A helical minibinder for a bacterial GNAT family N-acetyltransferase

A lone tryptophan lay in the binding site of this bacterial GNAT family N-acetyltransferase, among phenylalanines, histidines and scattered glutamates. The binder was a 63-residue protein that met the site with two helices. All structures and changes in binding were computed, and none was measured at the bench.

Target sequence: MSVQIRQYKDTDLDAVLSSWEVATRLAHPFMTEEFIAQERKNVAEIYLPNTDTWVAQIDGEVRGFIALMGNEVGAIFLQPEFHGQGVGKALMDKAQELHGDLEVEVFKENVIGRKFYARYGFEHLEEKQHEPTGQQLLRLKFTANNRIN

Starting binder: MTEKEELEEALREWYRVARAMVAEIEALMRRGDKKEAIRLIMKLMDHFEVGKQILLALEEVSQ

The two are predicted to dock like this:
Amino acid sequence: MSVQIRQYKDTDLDAVLSSWEVATRLAHPFMTEEFIAQERKNVAEIYLPNTDTWVAQIDGEVRGFIALMGNEVGAIFLQPEFHGQGVGKALMDKAQELHGDLEVEVFKENVIGRKFYARYGFEHLEEKQHEPTGQQLLRLKFTANNRIN
Amino acid sequence: MTEKEELEEALREWYRVARAMVAEIEALMRRGDKKEAIRLIMKLMDHFEVGKQILLALEEVSQ
């Protein structure tokens, strides 16, 4: 298995959207086609054009991505069948290489994401309520080693 | 309340939160707050994973 982390390019759009849509439909078989279509548009038209996104290409195919807004991790996505194989770490290592210190916001409900960030070395910075949803929102920080490295 | 009923209530709350996120993303875009809209789009993707865990648990208790 060959894993390459490279910058997203416009020709990746269909692969990224297809990967996202498959995972989303598995997660929510009850979702209406209208709801799924709207979120697909948001990823394609708002999110991807406005982030610095890097893809995980596995055996020649795009299987995941990390999206950055400066040193903030906007999201990290990986197709479920590739979880637990170091690909998420490889995506985050690219973010750390680019920016050193990183920050991320994650809803408290997202236990899987929180465990991933904790294993990578992110630490709790603050917690507040996200007013529109009523959900608890965490901000986490990764501090890169300084000149000692 | 049974474990199944608790999970069914969690799933209803999950849908409420998902729709609140969608509505807020749309409102943020209308106000021109694109950065916050982008953040929330990605959190909605994370929220889908939470919904999956509720559904798997509900299937398990319904066997």

Each round mutated the best binder so far, called the parent. Three-letter names denote target residues unless assigned to the binder.

In round 1, lysine 52 to glutamine on the binder raised predicted binding above the parent's. Both side chains rested on Ala27 from the second helix, so the local contact did not explain the gain. Elsewhere, the binder's Ala18, Met45 and Phe48 newly reached Phe35, Val43 and Trp20, respectively, suggesting closer seating. The mutation was kept.

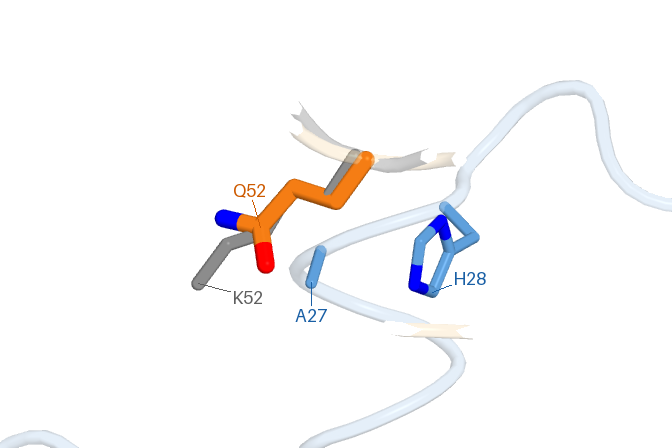
Lysine 52 to glutamine beside Ala27 and His28, with the old side chain gray, the new one orange and target residues blue. Each close-up shows one of several predicted models, with close polar atoms joined by dashes; only those that persist from model to model count as bonds in the text.

Round 2 changed tryptophan 14 to tyrosine, alanine 20 to methionine and methionine 21 to asparagine, which left the parent by far the better predicted binder. These first-helix residues had touched Met31, Thr133 and Phe107, respectively. The variant could not be placed reliably, so crowding at Thr133 or lost nonpolar contact with Phe107 remained conjecture.

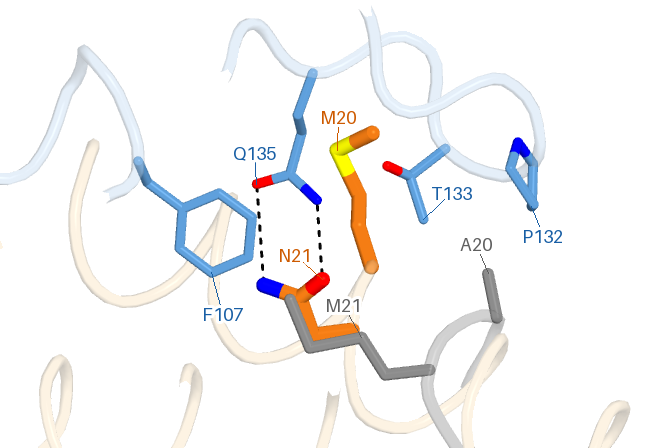
Methionine 21 to asparagine and alanine 20 to methionine, near Phe107 and Thr133.

With methionine 42 to arginine, lysine 43 to proline, valine 50 to isoleucine and glutamine 52 to arginine in round 3, expected affinity fell steeply, and no dependable complex emerged. The methionine had lain against Tyr47, Met69, Gly74 and Ala75, and the lysine had formed a salt bridge with Glu105. A buried charge or a helix distorted by proline could each have been responsible.

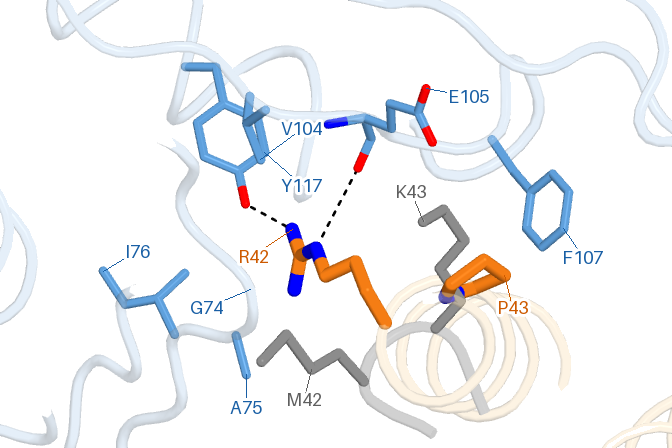
Methionine 42 to arginine and lysine 43 to proline, near Gly74, Ala75 and Glu105.

The round 4 binder, bearing tryptophan 14 to glutamine, arginine 19 to lysine, isoleucine 38 to valine and lysine 43 to arginine, was predicted to hold the target better than the parent. The new arginine traded the Glu105 salt bridge for a hydrogen bond to that residue's backbone and reached His130, plausibly through its longer, flat-ended side chain. The valine added Ile46 and Tyr47 to its neighbors, position 14 moved from Met31 to His28, and position 19 stayed on Phe35. All four mutations were carried forward, their separate effects unknown.

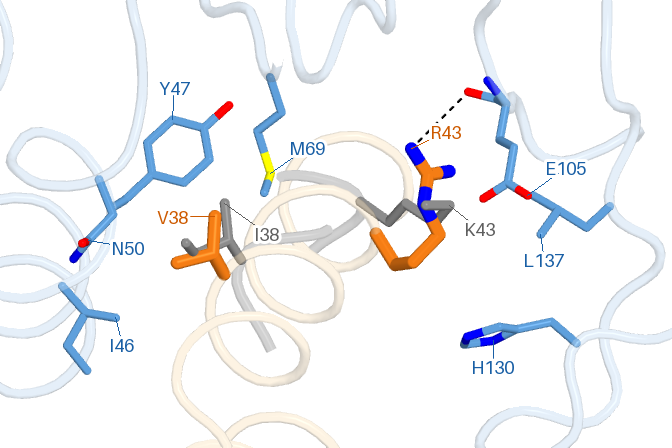
Lysine 43 to arginine and isoleucine 38 to valine, with Glu105, His130, Ile46 and Tyr47.

In round 5, valine 17 to isoleucine, arginine 43 to proline and aspartate 46 to asparagine sent predicted binding far below the parent's, leaving no trustworthy structure. The aspartate had hydrogen bonded to Asn110 and the Phe107 backbone. A neutral amide might have accepted such bonds less well, though the proline alone might have sufficed.

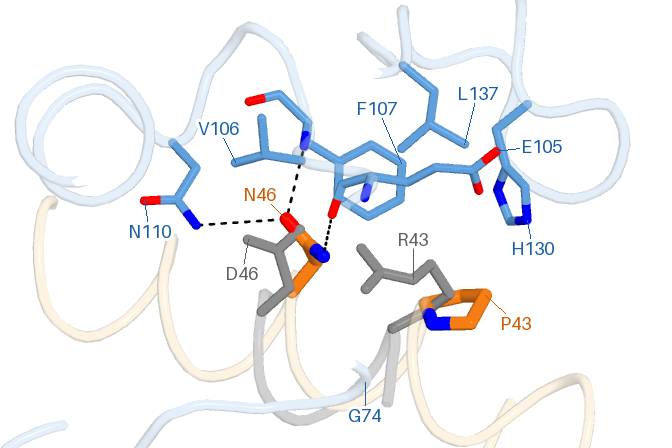
Aspartate 46 to asparagine and arginine 43 to proline, near Glu105, Phe107 and Asn110.

When round 6 introduced valine 17 to methionine, phenylalanine 48 to histidine, glutamine 52 to phenylalanine and glutamine 53 to methionine, the parent remained the better modelled binder. The binder's Phe48 had nestled among Trp20, Thr24, His28, Met31 and Phe35, whereas histidine turned to Glu39. Position 52 lost its hydrogen bond to the Ala23 backbone, and position 53 those to Asn110 and the backbone of Val111 and Ile112. Both kinds of loss may have mattered.

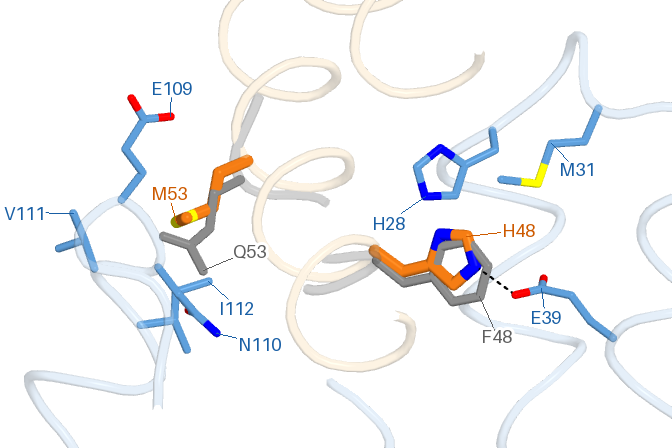
Phenylalanine 48 to histidine and glutamine 53 to methionine, with His28, Glu39 and Asn110.

With lysine 34 to methionine in round 7, computed affinity decreased. Lysine had leaned on Asn50 from the second helix, while methionine only grazed Asn50 and Ile46. The polar side chain apparently suited this polar neighbor better.

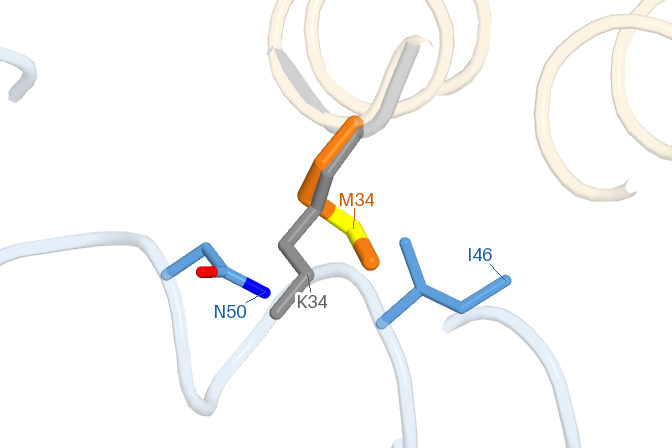
Lysine 34 to methionine beside Ile46 and Asn50.

The round 8 binder, carrying glutamate 26 to arginine, leucine 40 to lysine and methionine 45 to arginine, was predicted to bind less well than the parent. The lysine gained a hydrogen bond to His130, and position 26 stayed marginal. Position 45 left Val43 and Tyr47 for Trp20, which the binder's Phe48 no longer touched, suggesting that the charge disturbed a nonpolar cluster.

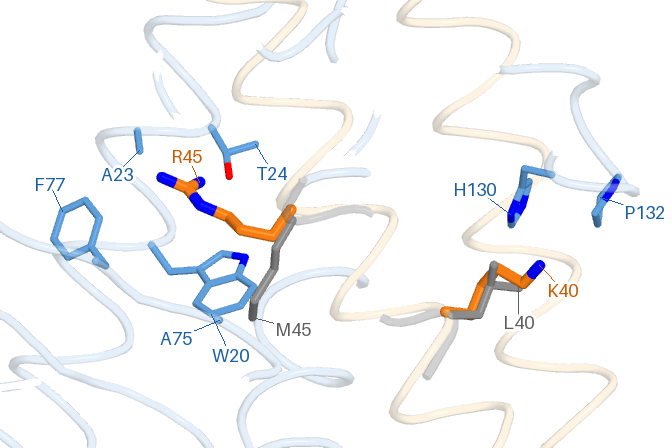
Methionine 45 to arginine and leucine 40 to lysine, with Trp20 and His130.

In round 9, valine 50 to isoleucine left predicted binding about level with the parent's. The larger side chain kept Glu109 and Asn110 and also touched Phe107, to no evident benefit. The parent was retained.

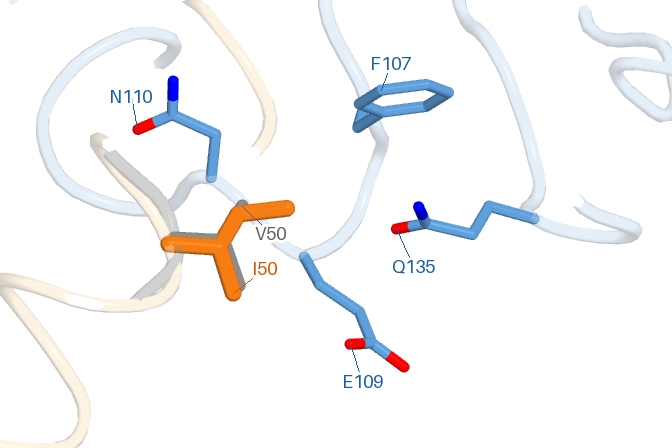
Valine 50 to isoleucine beside Phe107, Glu109 and Asn110.

After glutamate 8 to serine, histidine 47 to asparagine and glutamine 53 to leucine in round 10, the parent was much the stronger predicted binder. Leucine still lay against Asn110, Val111 and Ile112 but could not supply glutamine's hydrogen bonds, a plausible cost that echoed round 6. Position 47 also switched its hydrogen bond from Gln135 to His28, and position 8 lost a faint contact with Phe30.

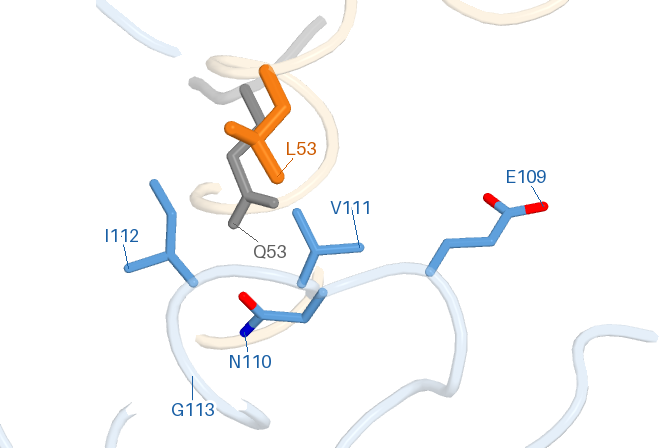
Glutamine 53 to leucine beside Asn110, Val111 and Ile112.

With glutamate 26 to tyrosine, arginine 43 to proline and methionine 45 to lysine in round 11, expected affinity dropped sharply, and the binder found no convincing position. Proline lacks the backbone hydrogen that a helix needs, and lysine put a charge where methionine had met Val43 and Tyr47. Either could have unseated the second helix.

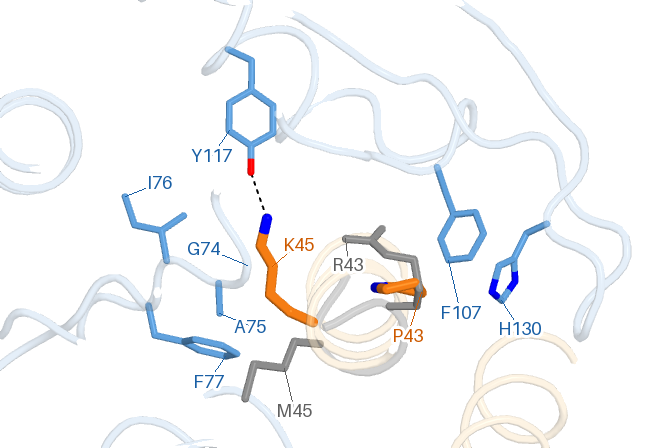
Arginine 43 to proline and methionine 45 to lysine, with Ala75, Phe107 and His130.

The round 12 binder, bearing leucine 11 to phenylalanine, alanine 18 to arginine and methionine 29 to alanine, was modelled to bind more weakly than the parent. The arginine made a salt bridge with Glu39, and position 11 stayed on Phe30. However, position 29 nearly lost Ile46, and the binder's Arg12 and Tyr15 left Phe30, losses that perhaps outweighed the new ion pair.

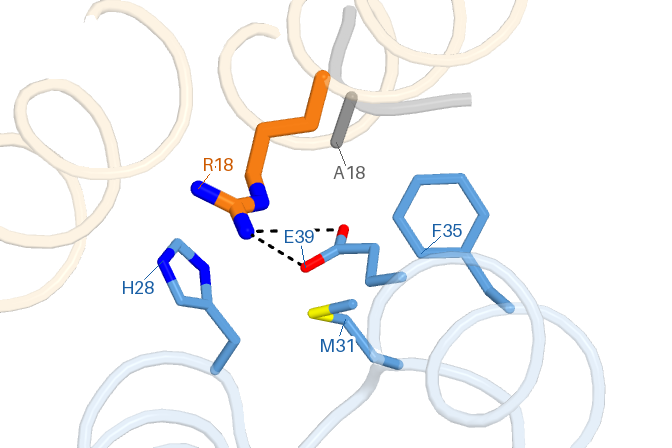
Alanine 18 to arginine among His28, Phe35 and Glu39.

In round 13, glutamine 14 to tryptophan, isoleucine 41 to leucine and aspartate 46 to threonine greatly lowered predicted binding and gave no reliable complex. Earlier parents had tolerated the tryptophan, so suspicion fell on the aspartate's lost hydrogen bonds or an altered fit at position 41 against Asn42, Ile46 and Tyr47.

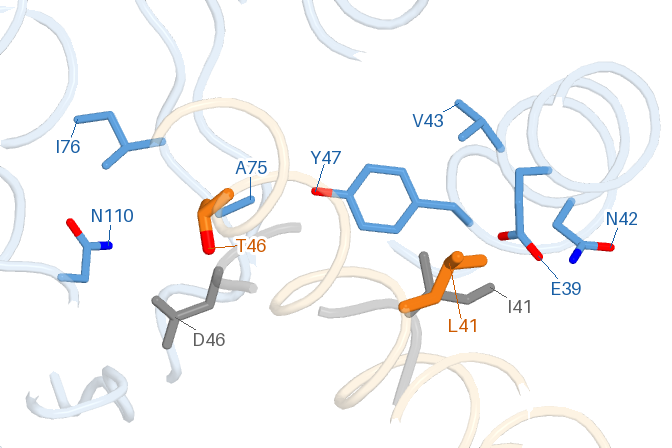
Aspartate 46 to threonine and isoleucine 41 to leucine, with Asn110, Asn42 and Tyr47.

Round 14 changed glutamate 8 to arginine, leucine 11 to glutamate and isoleucine 41 to alanine, leaving the parent far ahead in computed binding. No credible arrangement was found. A charge beside Phe30 and a gap beside Ile46 and Tyr47 were both possible causes.

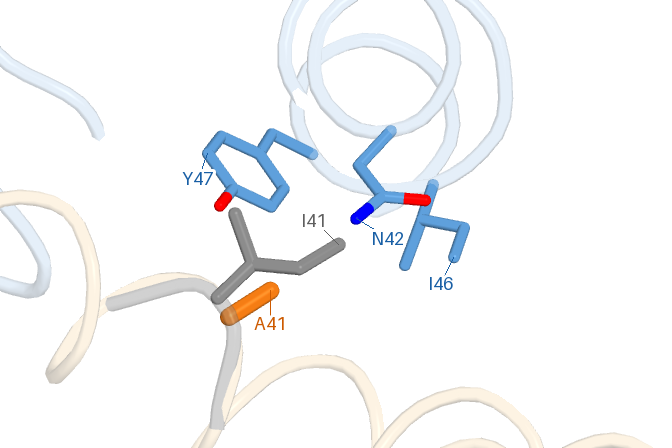
Isoleucine 41 to alanine beside Asn42, Ile46 and Tyr47.

With leucine 11 to isoleucine, lysine 34 to glycine and isoleucine 41 to histidine in round 15, predicted affinity declined. Position 11 kept Phe30, and the histidine hydrogen bonded to Glu39 but gave up Ile46. Glycine lost the Asn50 contact, whose weakening had also accompanied the decline in round 7.

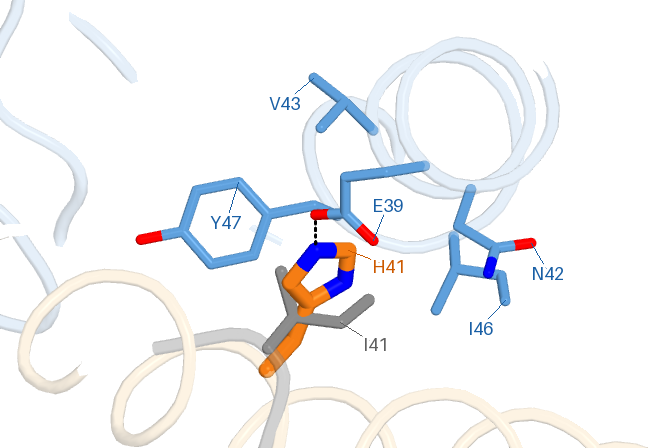
Isoleucine 41 to histidine among Glu39, Asn42, Ile46 and Tyr47.

The round 16 binder, bearing glutamate 26 to asparagine, leucine 40 to alanine and valine 50 to isoleucine, was predicted to bind better than the parent and replaced it. Positions 26 and 40 gave up faint contacts, while the binder's Met21 reached Phe107 and His130 and its Glu24 hydrogen bonded to His130, perhaps using room left by the leucine. The isoleucine alone had made little difference, which pointed to the other mutations or the combination.

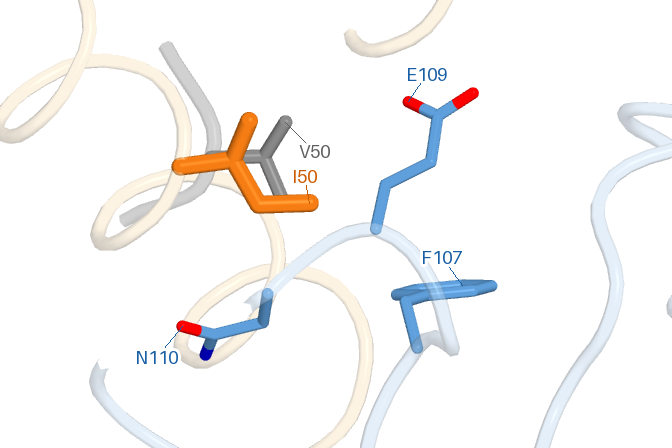
Valine 50 to isoleucine near Phe107, Glu109 and Asn110.

This design was the best overall, with a confidently modelled interface and far better predicted binding than the start. It combined the mutations of rounds 1, 4 and 16.

Final binder: MTEKEELEEALREQYRVAKAMVAEINALMRRGDKKEAVRAIMRLMDHFEIGQQILLALEEVSQ

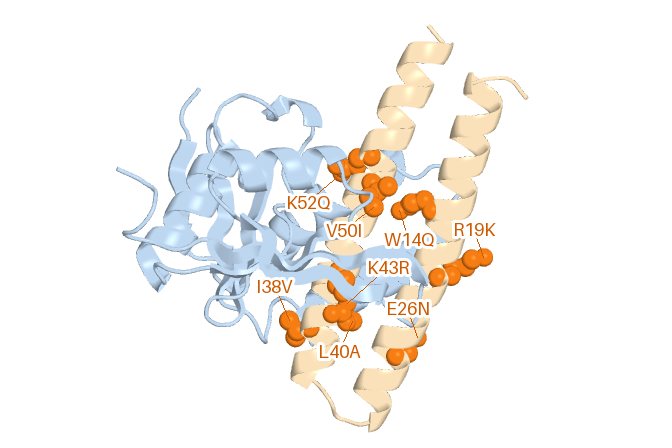
The final complex, with the target pale blue, the binder pale orange and side chains that differ from the start as orange spheres.

Although most positions were changed only in groups, the predictions favored a nonpolar face on the second helix. The binder's Phe48 and Met45 sat by Trp20, and its Val38, Ile41 and Met42 surrounded Tyr47. On the first helix, its Leu11 and Tyr15 covered Phe30, and its Met21 met Phe107.

The favored polar residues were the binder's Arg43 at Glu105, its Asp46 and Gln53 hydrogen bonding around Asn110, its Lys34 at Asn50, and glutamine over lysine at position 52. The predictions disfavored designs with proline at 43, charges at 11, 42 or 45, nonpolar side chains at 53, or replacements at 41, 46 or 48. New polar contacts did not rescue variants that gave up this central packing.